Designing a minibinder against a PD-(D/E)XK nuclease superfamily protein

The target is a PD-(D/E)XK nuclease superfamily protein from the Terrabacteria group.

Target sequence: MIAPTWLTPEGELNLAALLTAFLKFWRQQVEPLLGSTGYHEIAPHIVLMAFLRRVINGGGVLEREYAIGSDRMDLCLSYKDVILGIELKVWRDKKRDPQADGIEQLESYLGRLGLDFGWLFIFDRRKNALPMEERLSTEVVVTENQYRITVIRA

Starting binder, our first baseline: HDDDDDDDDDDDDDYINKMSEEERKILKKKLKKLFEKYGYDIDENDLDILVDYRNPNNPKIYVRARFGYDGQPPPNAFEILIEFFKLLRQ

The two are predicted to dock like this:
């Protein structure tokens, strides 16, 4: 019997380990499927939500607090004393990189939650999106108001 | 060739009142050295200081560090960036 790697010894959610698990899942399980079925046919927000629910099943709550179509969502993950604010953006053809908009939107959302940290997912769904080795990345961002944002590009 | 642009009022330059390329390069080198102080070797091209002028009455400054496909942020990455912001405010 193996304890989940994304929990602390006290059974609380370890966000760094959860991010590591997501990146491993994406690299090993999702990207090969995208190559066989076309990247544009798979809805990344559904894959992310399924990952988050499977990982925290039986211990937490995942709420979609705001959505505008399938290309922008505010999500809140709660597990015991850990609350994580998440902004999701889909980057499509003929649109600018959504990072600046996403950071602003996430910062506003985090302010309403009373948090100073959160995750911004940017799923690159452009036809000419770069290969996984150049596209998949993690950035740490600090804003002028000292919000701590992890940007995940996939 | 535009000889009448000698006014130091930068109303037309609100969207250009961003960090000069030279100043940005200097600050990226300082940020790289701060990561090195904590034992991390990070490529200067993975560091940036950005100014968001989409609201010109409230421009926003971001400091970021990118970790690529096989990289992971160090445990104190946010604290390093916050320390850098404090140096900017001096």
């Amino acid at each position: 019997m193996i304890a989940p790697t994304w929990l602390t010894p006290e059974g609380e959610l370890n966000l760094a380990a959860l991010l590591t698990a997501f990146l491993k899942f994406w690299r090993q399980q999702v990207e090969p499927l995208l190559g066989s079925t076309g990247y544009h046919e798979i809805a990344p927000h559904i894959v992310l939500m399924a990952f988050l629910r499977r990982v925290i099943n039986g211990g937490g709550v995942l709420e979609r607090e705001y959505a505008i179509g399938s290309d922008r969502m505010d999500l809140c993950l709660s597990y015991k004393d850990v609350i994580l604010g998440i902004e999701l953006k889909v980057w499509r053809d003929k649109k600018r990189d959504p990072q600046a908009d996403g950071i602003e939107q996430l910062e506003s959302y985090l302010g309403r939650l009373g948090l100073d940290f959160g995750w911004l997912f940017i799923f690159d769904r452009r036809k000419n999106a770069l290969p996984m080795e150049e596209r998949l990345s993690t950035e740490v961002v600090v804003t002028e108001n000292q919000y701590r944002i992890t940007v995940i590009r996939a | 060739h535009d000889d009448d642009d000698d006014d130091d009022d930068d109303d037309d330059d609100d969207y250009i009142n961003k960090m000069s390329e030279e100043e940005r390069k200097i600050l990226k080198k300082k940020l790289k050295k701060l990561f090195e102080k904590y034992g991390y070797d990070i490529d200067e091209n993975d560091l940036d200081i950005l100014v968001d002028y989409r609201n010109p009455n409230n421009p926003k400054i971001y400091v970021r560090a990118r970790f690529g496909y096989d990289g992971q942020p160090p445990p104190n990455a946010f604290e390093i960036l916050i320390e850098f912001f404090k140096l900017l405010r001096q």

Every structure and binding outcome here is computed, and nothing has been measured.

Might the A65W, L81I variant be expected to bind the target more poorly? Yes, far more poorly. The binder's position 65 keeps its backbone hydrogen bond to target Val140, but binder Ile81 reaches only Val142, where leucine covered Val140 through Val142. A neighboring backbone bond to target Glu144 also goes. Either swap could be responsible.

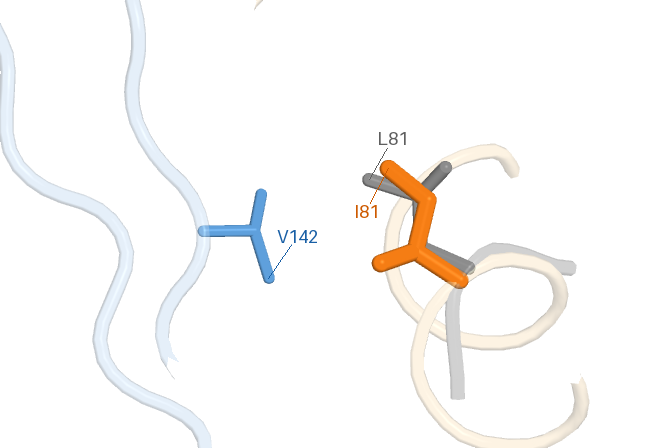
L81I beside target Val142, with the old binder overlaid on the new pose, the old side chain gray, the new orange and target residues blue. Each close-up shows one of several predicted models, with close polar atoms joined by dashes; the description keeps to bonds found in a majority of the models.

How would you rate E23L with F85M for affinity: positive, negative or null? Null, most likely. The binder's position 23 makes no lasting contact either way. Binder Met85 keeps target Glu144 but gives up phenylalanine's contacts with Val142 and Thr143, apparently at little cost. The baseline stays.

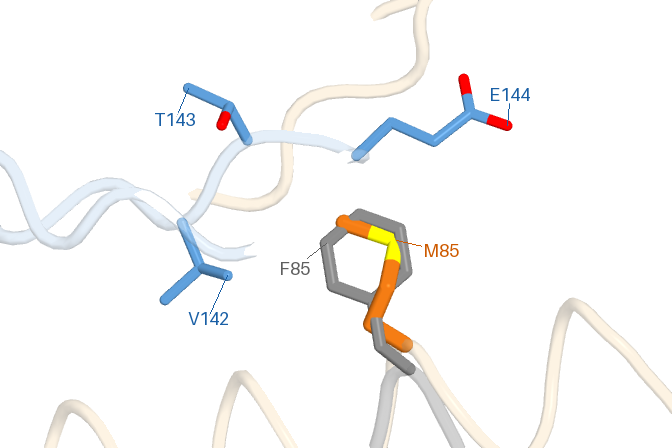
F85M with target Val142, Thr143 and Glu144.

Is it true that Q72K with F78Y would leave binding unaffected? No, it is predicted to drop. Binder Gln72 only grazes target Thr20, and lysine finds no regular partner. Binder Tyr78 retains phenylalanine's contacts with target Val140, Arg148 and Ile149, adding Val142 and a hydrogen bond to Thr150. These gains leave the decline unexplained.

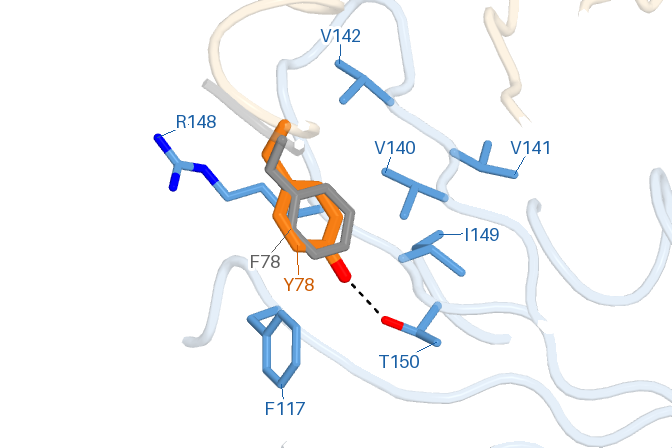
F78Y with target Val140, Val142, Arg148, Ile149 and Thr150.

Does the binder bind better with K60I and Y69L? No, the prediction is worse. Binder Ile60 still touches target Glu104 but cannot form lysine's salt bridge. In the binder's loop, Leu69 keeps target Arg27 and Leu136, losing tyrosine's reach to Met132 and Glu133 and the backbone bond to Leu136. Both losses plausibly matter.

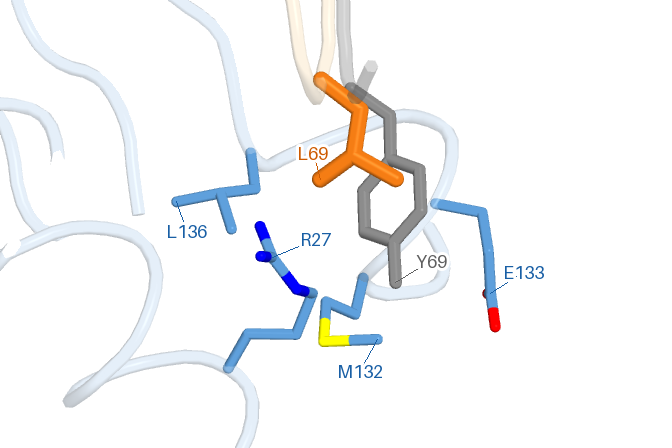
Y69L with target Arg27, Met132, Glu133 and Leu136.

Do Y62M and F78G damage binding? They don't; predicted binding is stable, and the baseline stands. Binder Met62 lies against target Ile103, Val141 and Thr143 just as tyrosine does, suggesting that a flexible hydrophobic chain can substitute. Binder Gly78 gives up nearly all the ring's packing, perhaps offset by new contacts elsewhere, including a salt bridge from binder Arg66 to target Glu139.

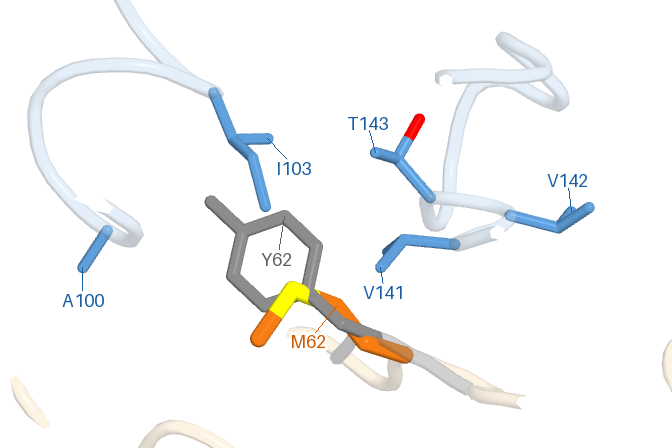
Y62M with target Ile103, Val141 and Thr143.

Does the R54L, Y69L variant retain less affinity than the baseline? Yes, much less is predicted. Binder Arg54 forms salt bridges with target Asp101 and Glu104, which uncharged leucine merely brushes. Binder Leu69 sheds the same contacts as before. The steeper fall this time hints that Arg54 matters, though the accompanying swaps differ.

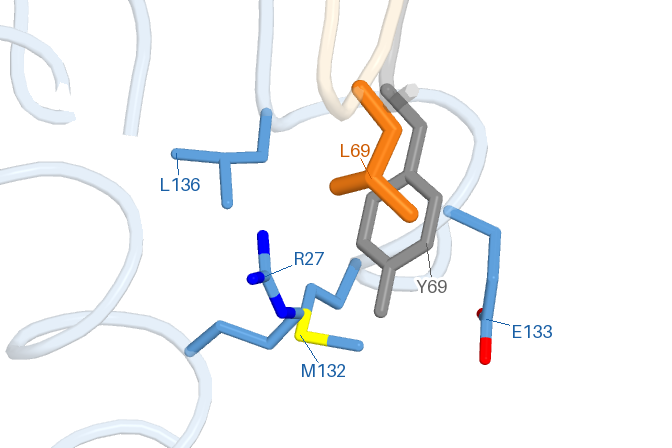
Y69L among target Arg27, Met132, Glu133 and Leu136.

Might K60Q with F67W be expected to weaken binding? Yes, severely. In the baseline, binder Lys60 pairs with target Glu104, and the backbone of binder Phe67 bonds to target Thr138. The variant cannot be placed reliably, so blaming the lost charge or the larger ring would be guesswork.

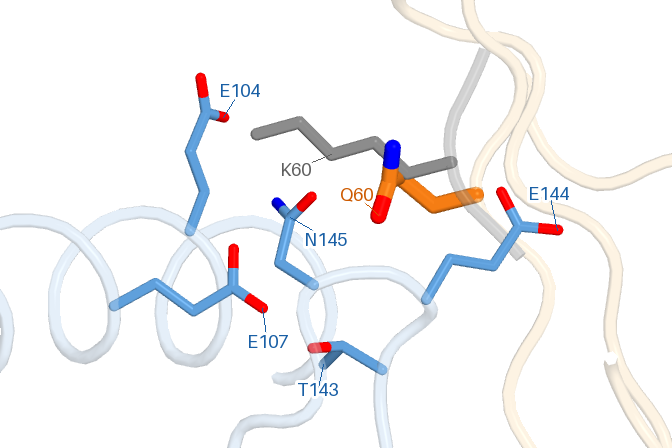
K60Q with target Glu104, Glu107 and Glu144.

Is R64L with A77F positive, negative or null for affinity? Strongly negative, most likely. Binder Arg64 bonds to target Gln99 and Glu139 and touches Val141, while binder Ala77 sits against target Val140. Phenylalanine may be too large there, and leucine cannot make arginine's polar bonds, but no trustworthy pose emerges to test either idea.

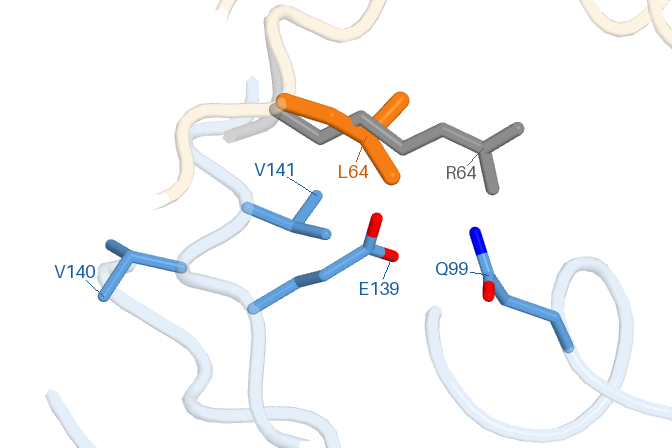
R64L with target Gln99, Glu139 and Val141.

Would R66L with Y69F leave binding untouched? No, it would be expected to fall. Binder Leu66 keeps target Glu139 but loses arginine's contact with Ser137 and its hydrogen bond to the Glu134 backbone. Binder Phe69, lacking only tyrosine's hydroxyl, retains just target Glu133. Either loss could loosen this end of the interface.

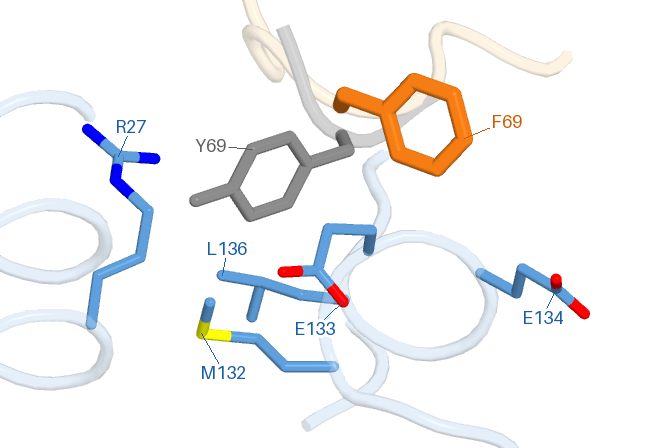
Y69F with target Arg27, Met132, Glu133 and Leu136.

Is binding better with E79D and I82S? No, it is modelled as about the same, so neither is kept. Binder Asp79 forms a salt bridge with target Arg148, which glutamate hardly reaches. Binder Ser82 trades isoleucine's packing against target Val142 and Arg148 for hydrogen bonds to Gln146 and Arg148. Polar gains may balance the hydrophobic loss.

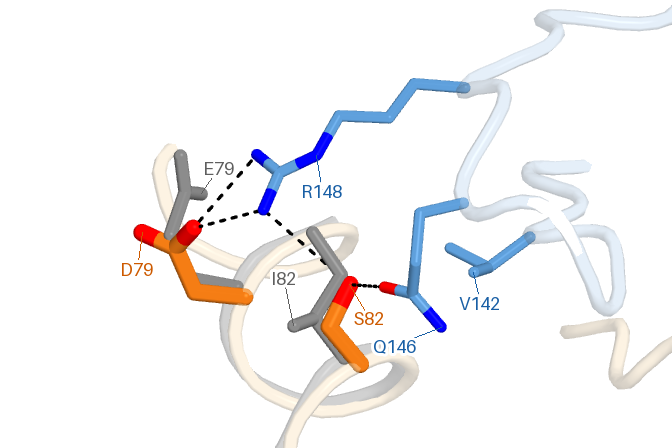
I82S and E79D with target Val142, Gln146 and Arg148.

Do R54F and L81I harm binding? They do; predicted binding suffers badly. Binder Phe54 loses the salt bridges to target Asp101 and Glu104 and only skims Arg96. Binder Ile81 again misses target Val141, perhaps because branching near the backbone changes its reach. Both positions have now figured in repeated large declines, though never alone.

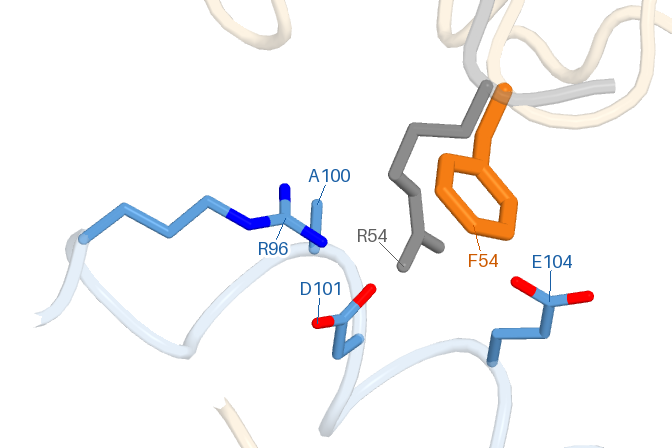
R54F with target Arg96, Asp101 and Glu104.

Does the A77V, F78M variant hold less affinity than the baseline? Yes, far less, by prediction. Binder Val77 touches target Val140 as alanine does, and binder Met78 keeps Val140 and Arg148 but loses Ile149. That small change hardly explains the result. Since glycine at 78 was tolerated in another pairing, crowding at 77 is a reasonable suspicion.

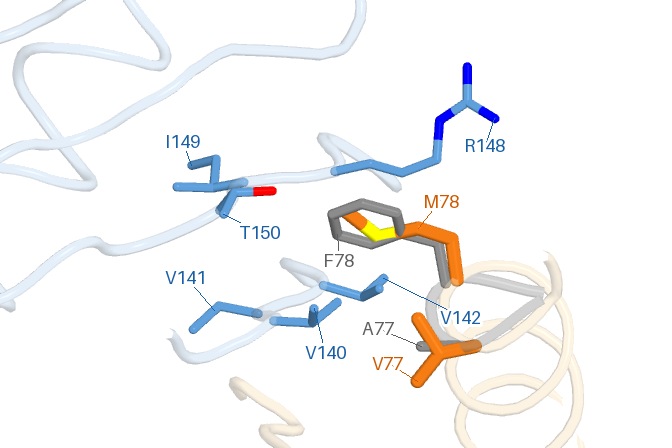
F78M and A77V with target Val140, Arg148 and Ile149.

Should we expect poorer binding from D52L with F67Q? Yes, much poorer. Leucine removes binder Asp52's negative charge from beside target Glu104, which sounds helpful, and binder Gln67 preserves the backbone bond to target Thr138. However, binder Lys60 loses its salt bridge, Pro73 leaves target Thr138 and Ala77 leaves target Val140. The swaps may disturb how the binder sits.

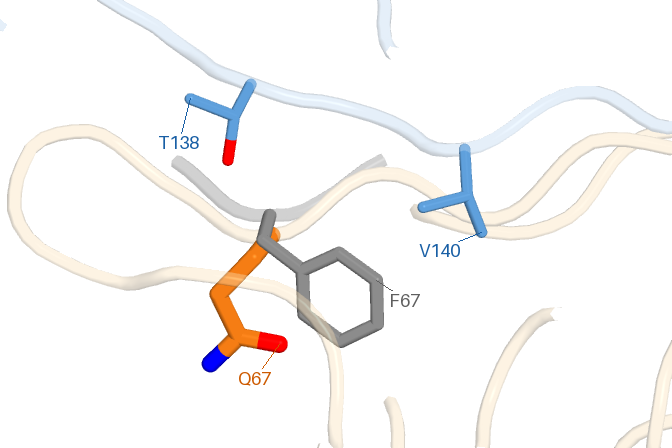
F67Q with target Thr138 and Val140.

How does D2Y with R64L rate for affinity? Positive, most likely, and this becomes the baseline. The binder's position 2 has no persistent contact before or after. Binder Leu64 keeps target Val141 and gives up the bonds to Gln99 and Glu139, but also removes a positive charge near target Arg153. Relieved repulsion may help, although neither swap is isolated. A77F now looks the likelier cause of the earlier collapse with R64L.

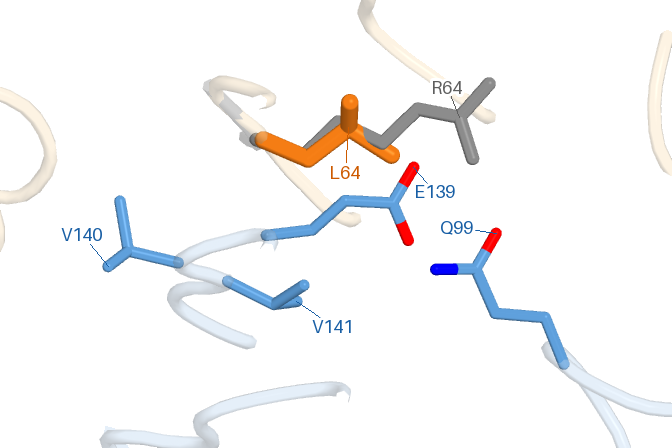
R64L beside target Gln99, Glu139 and Val141.

Would K60R with D70G leave binding as it is? No, it is predicted to rise, and both swaps join the baseline. Binder Arg60 lies along target Glu104 and forms a salt bridge with Glu107, where lysine paired with Glu104. Binder Asp70 has no settled contact, whereas Gly70 takes over Tyr69's backbone bond to target Leu136, and Tyr69 gains a hydrogen bond to target Glu31. Arginine's reach and glycine's flexibility could both contribute.

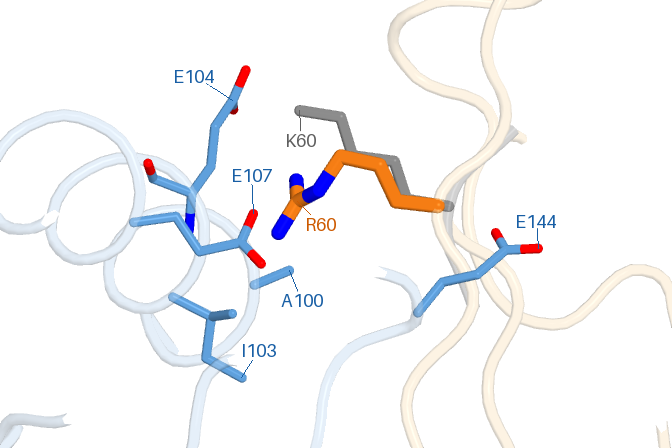
K60R with target Glu104 and Glu107.

Does the binder do better with R54S and A77F? No, its predicted binding is far worse. In this baseline, binder Arg54 bonds to the backbone of target Ala100 as well as pairing with Asp101 and Glu104, and binder Ala77 still meets target Val140. The new pose is too uncertain to read, but lost charge and added bulk both fit earlier declines.

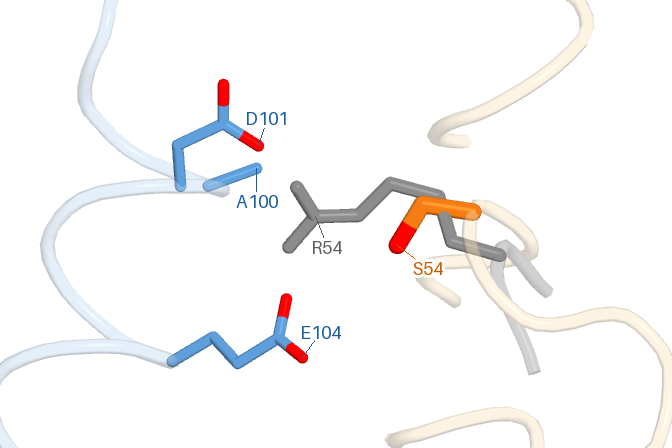
R54S with target Ala100, Asp101 and Glu104.

Do D12E and F85M hurt binding? They don't; it is expected to hold steady, and the baseline remains. Binder Asp12 scarcely meets target Arg96, and glutamate makes no consistent contact. Binder Met85 keeps target Thr143 and Glu144 while losing Val142, again suggesting that this position can do without a ring.

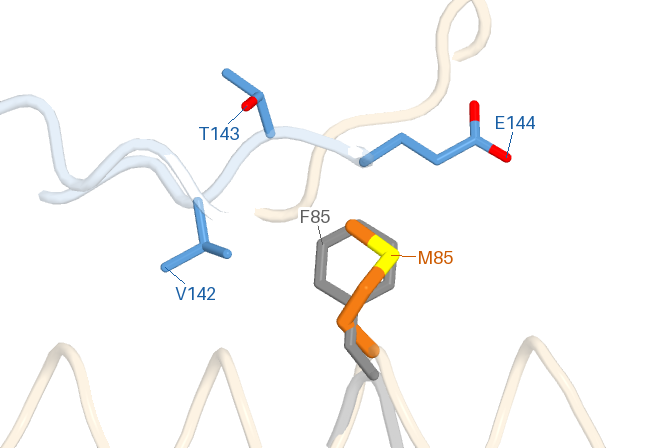
F85M beside target Val142, Thr143 and Glu144.

The best design overall carries D2Y, K60R, R64L and D70G. It is predicted to bind better than the start, with a confidently modelled interface.

Final binder: HYDDDDDDDDDDDDYINKMSEEERKILKKKLKKLFEKYGYDIDENDLDILVDYRNPNNPRIYVLARFGYGGQPPPNAFEILIEFFKLLRQ

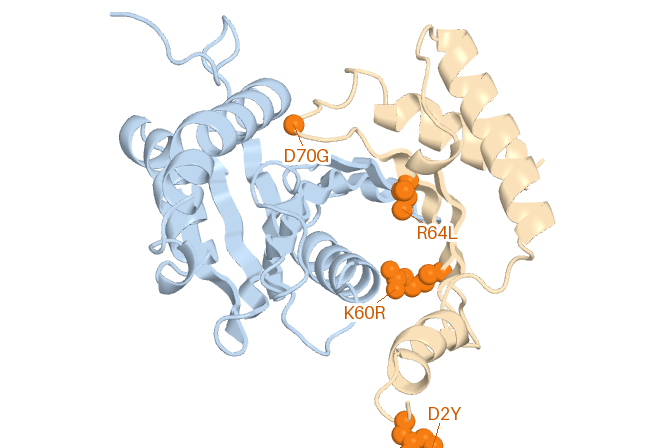
The final complex, with the target pale blue, the binder pale orange and the side chains that differ from the start as orange spheres.

So what does this target want? The predictions favor a binder strand whose positions 61, 63 and 65, followed by loop position 67, make backbone hydrogen bonds to target Glu144, Val142, Val140 and Thr138. Around the target's valines, they favor hydrophobic binder side chains: tyrosine or methionine at 62, leucine at 64 and 81, and small Ala77. The target's acidic Asp101, Glu104 and Glu107 appear to want positive partners, supplied by binder Arg54 and Arg60. In the binder's loop, the favored residues are Phe67, Tyr69 and Gly70, with Arg66 just ahead of them.

The binder's positions 82 and 85 seem more forgiving, while 78 gives mixed results. The predictions argue against removing the charge at 54 or 60, enlarging 65 or 77, putting isoleucine at 81, and replacing Phe67 or Tyr69. Because every trial pairs its swaps, each of these preferences remains an inference.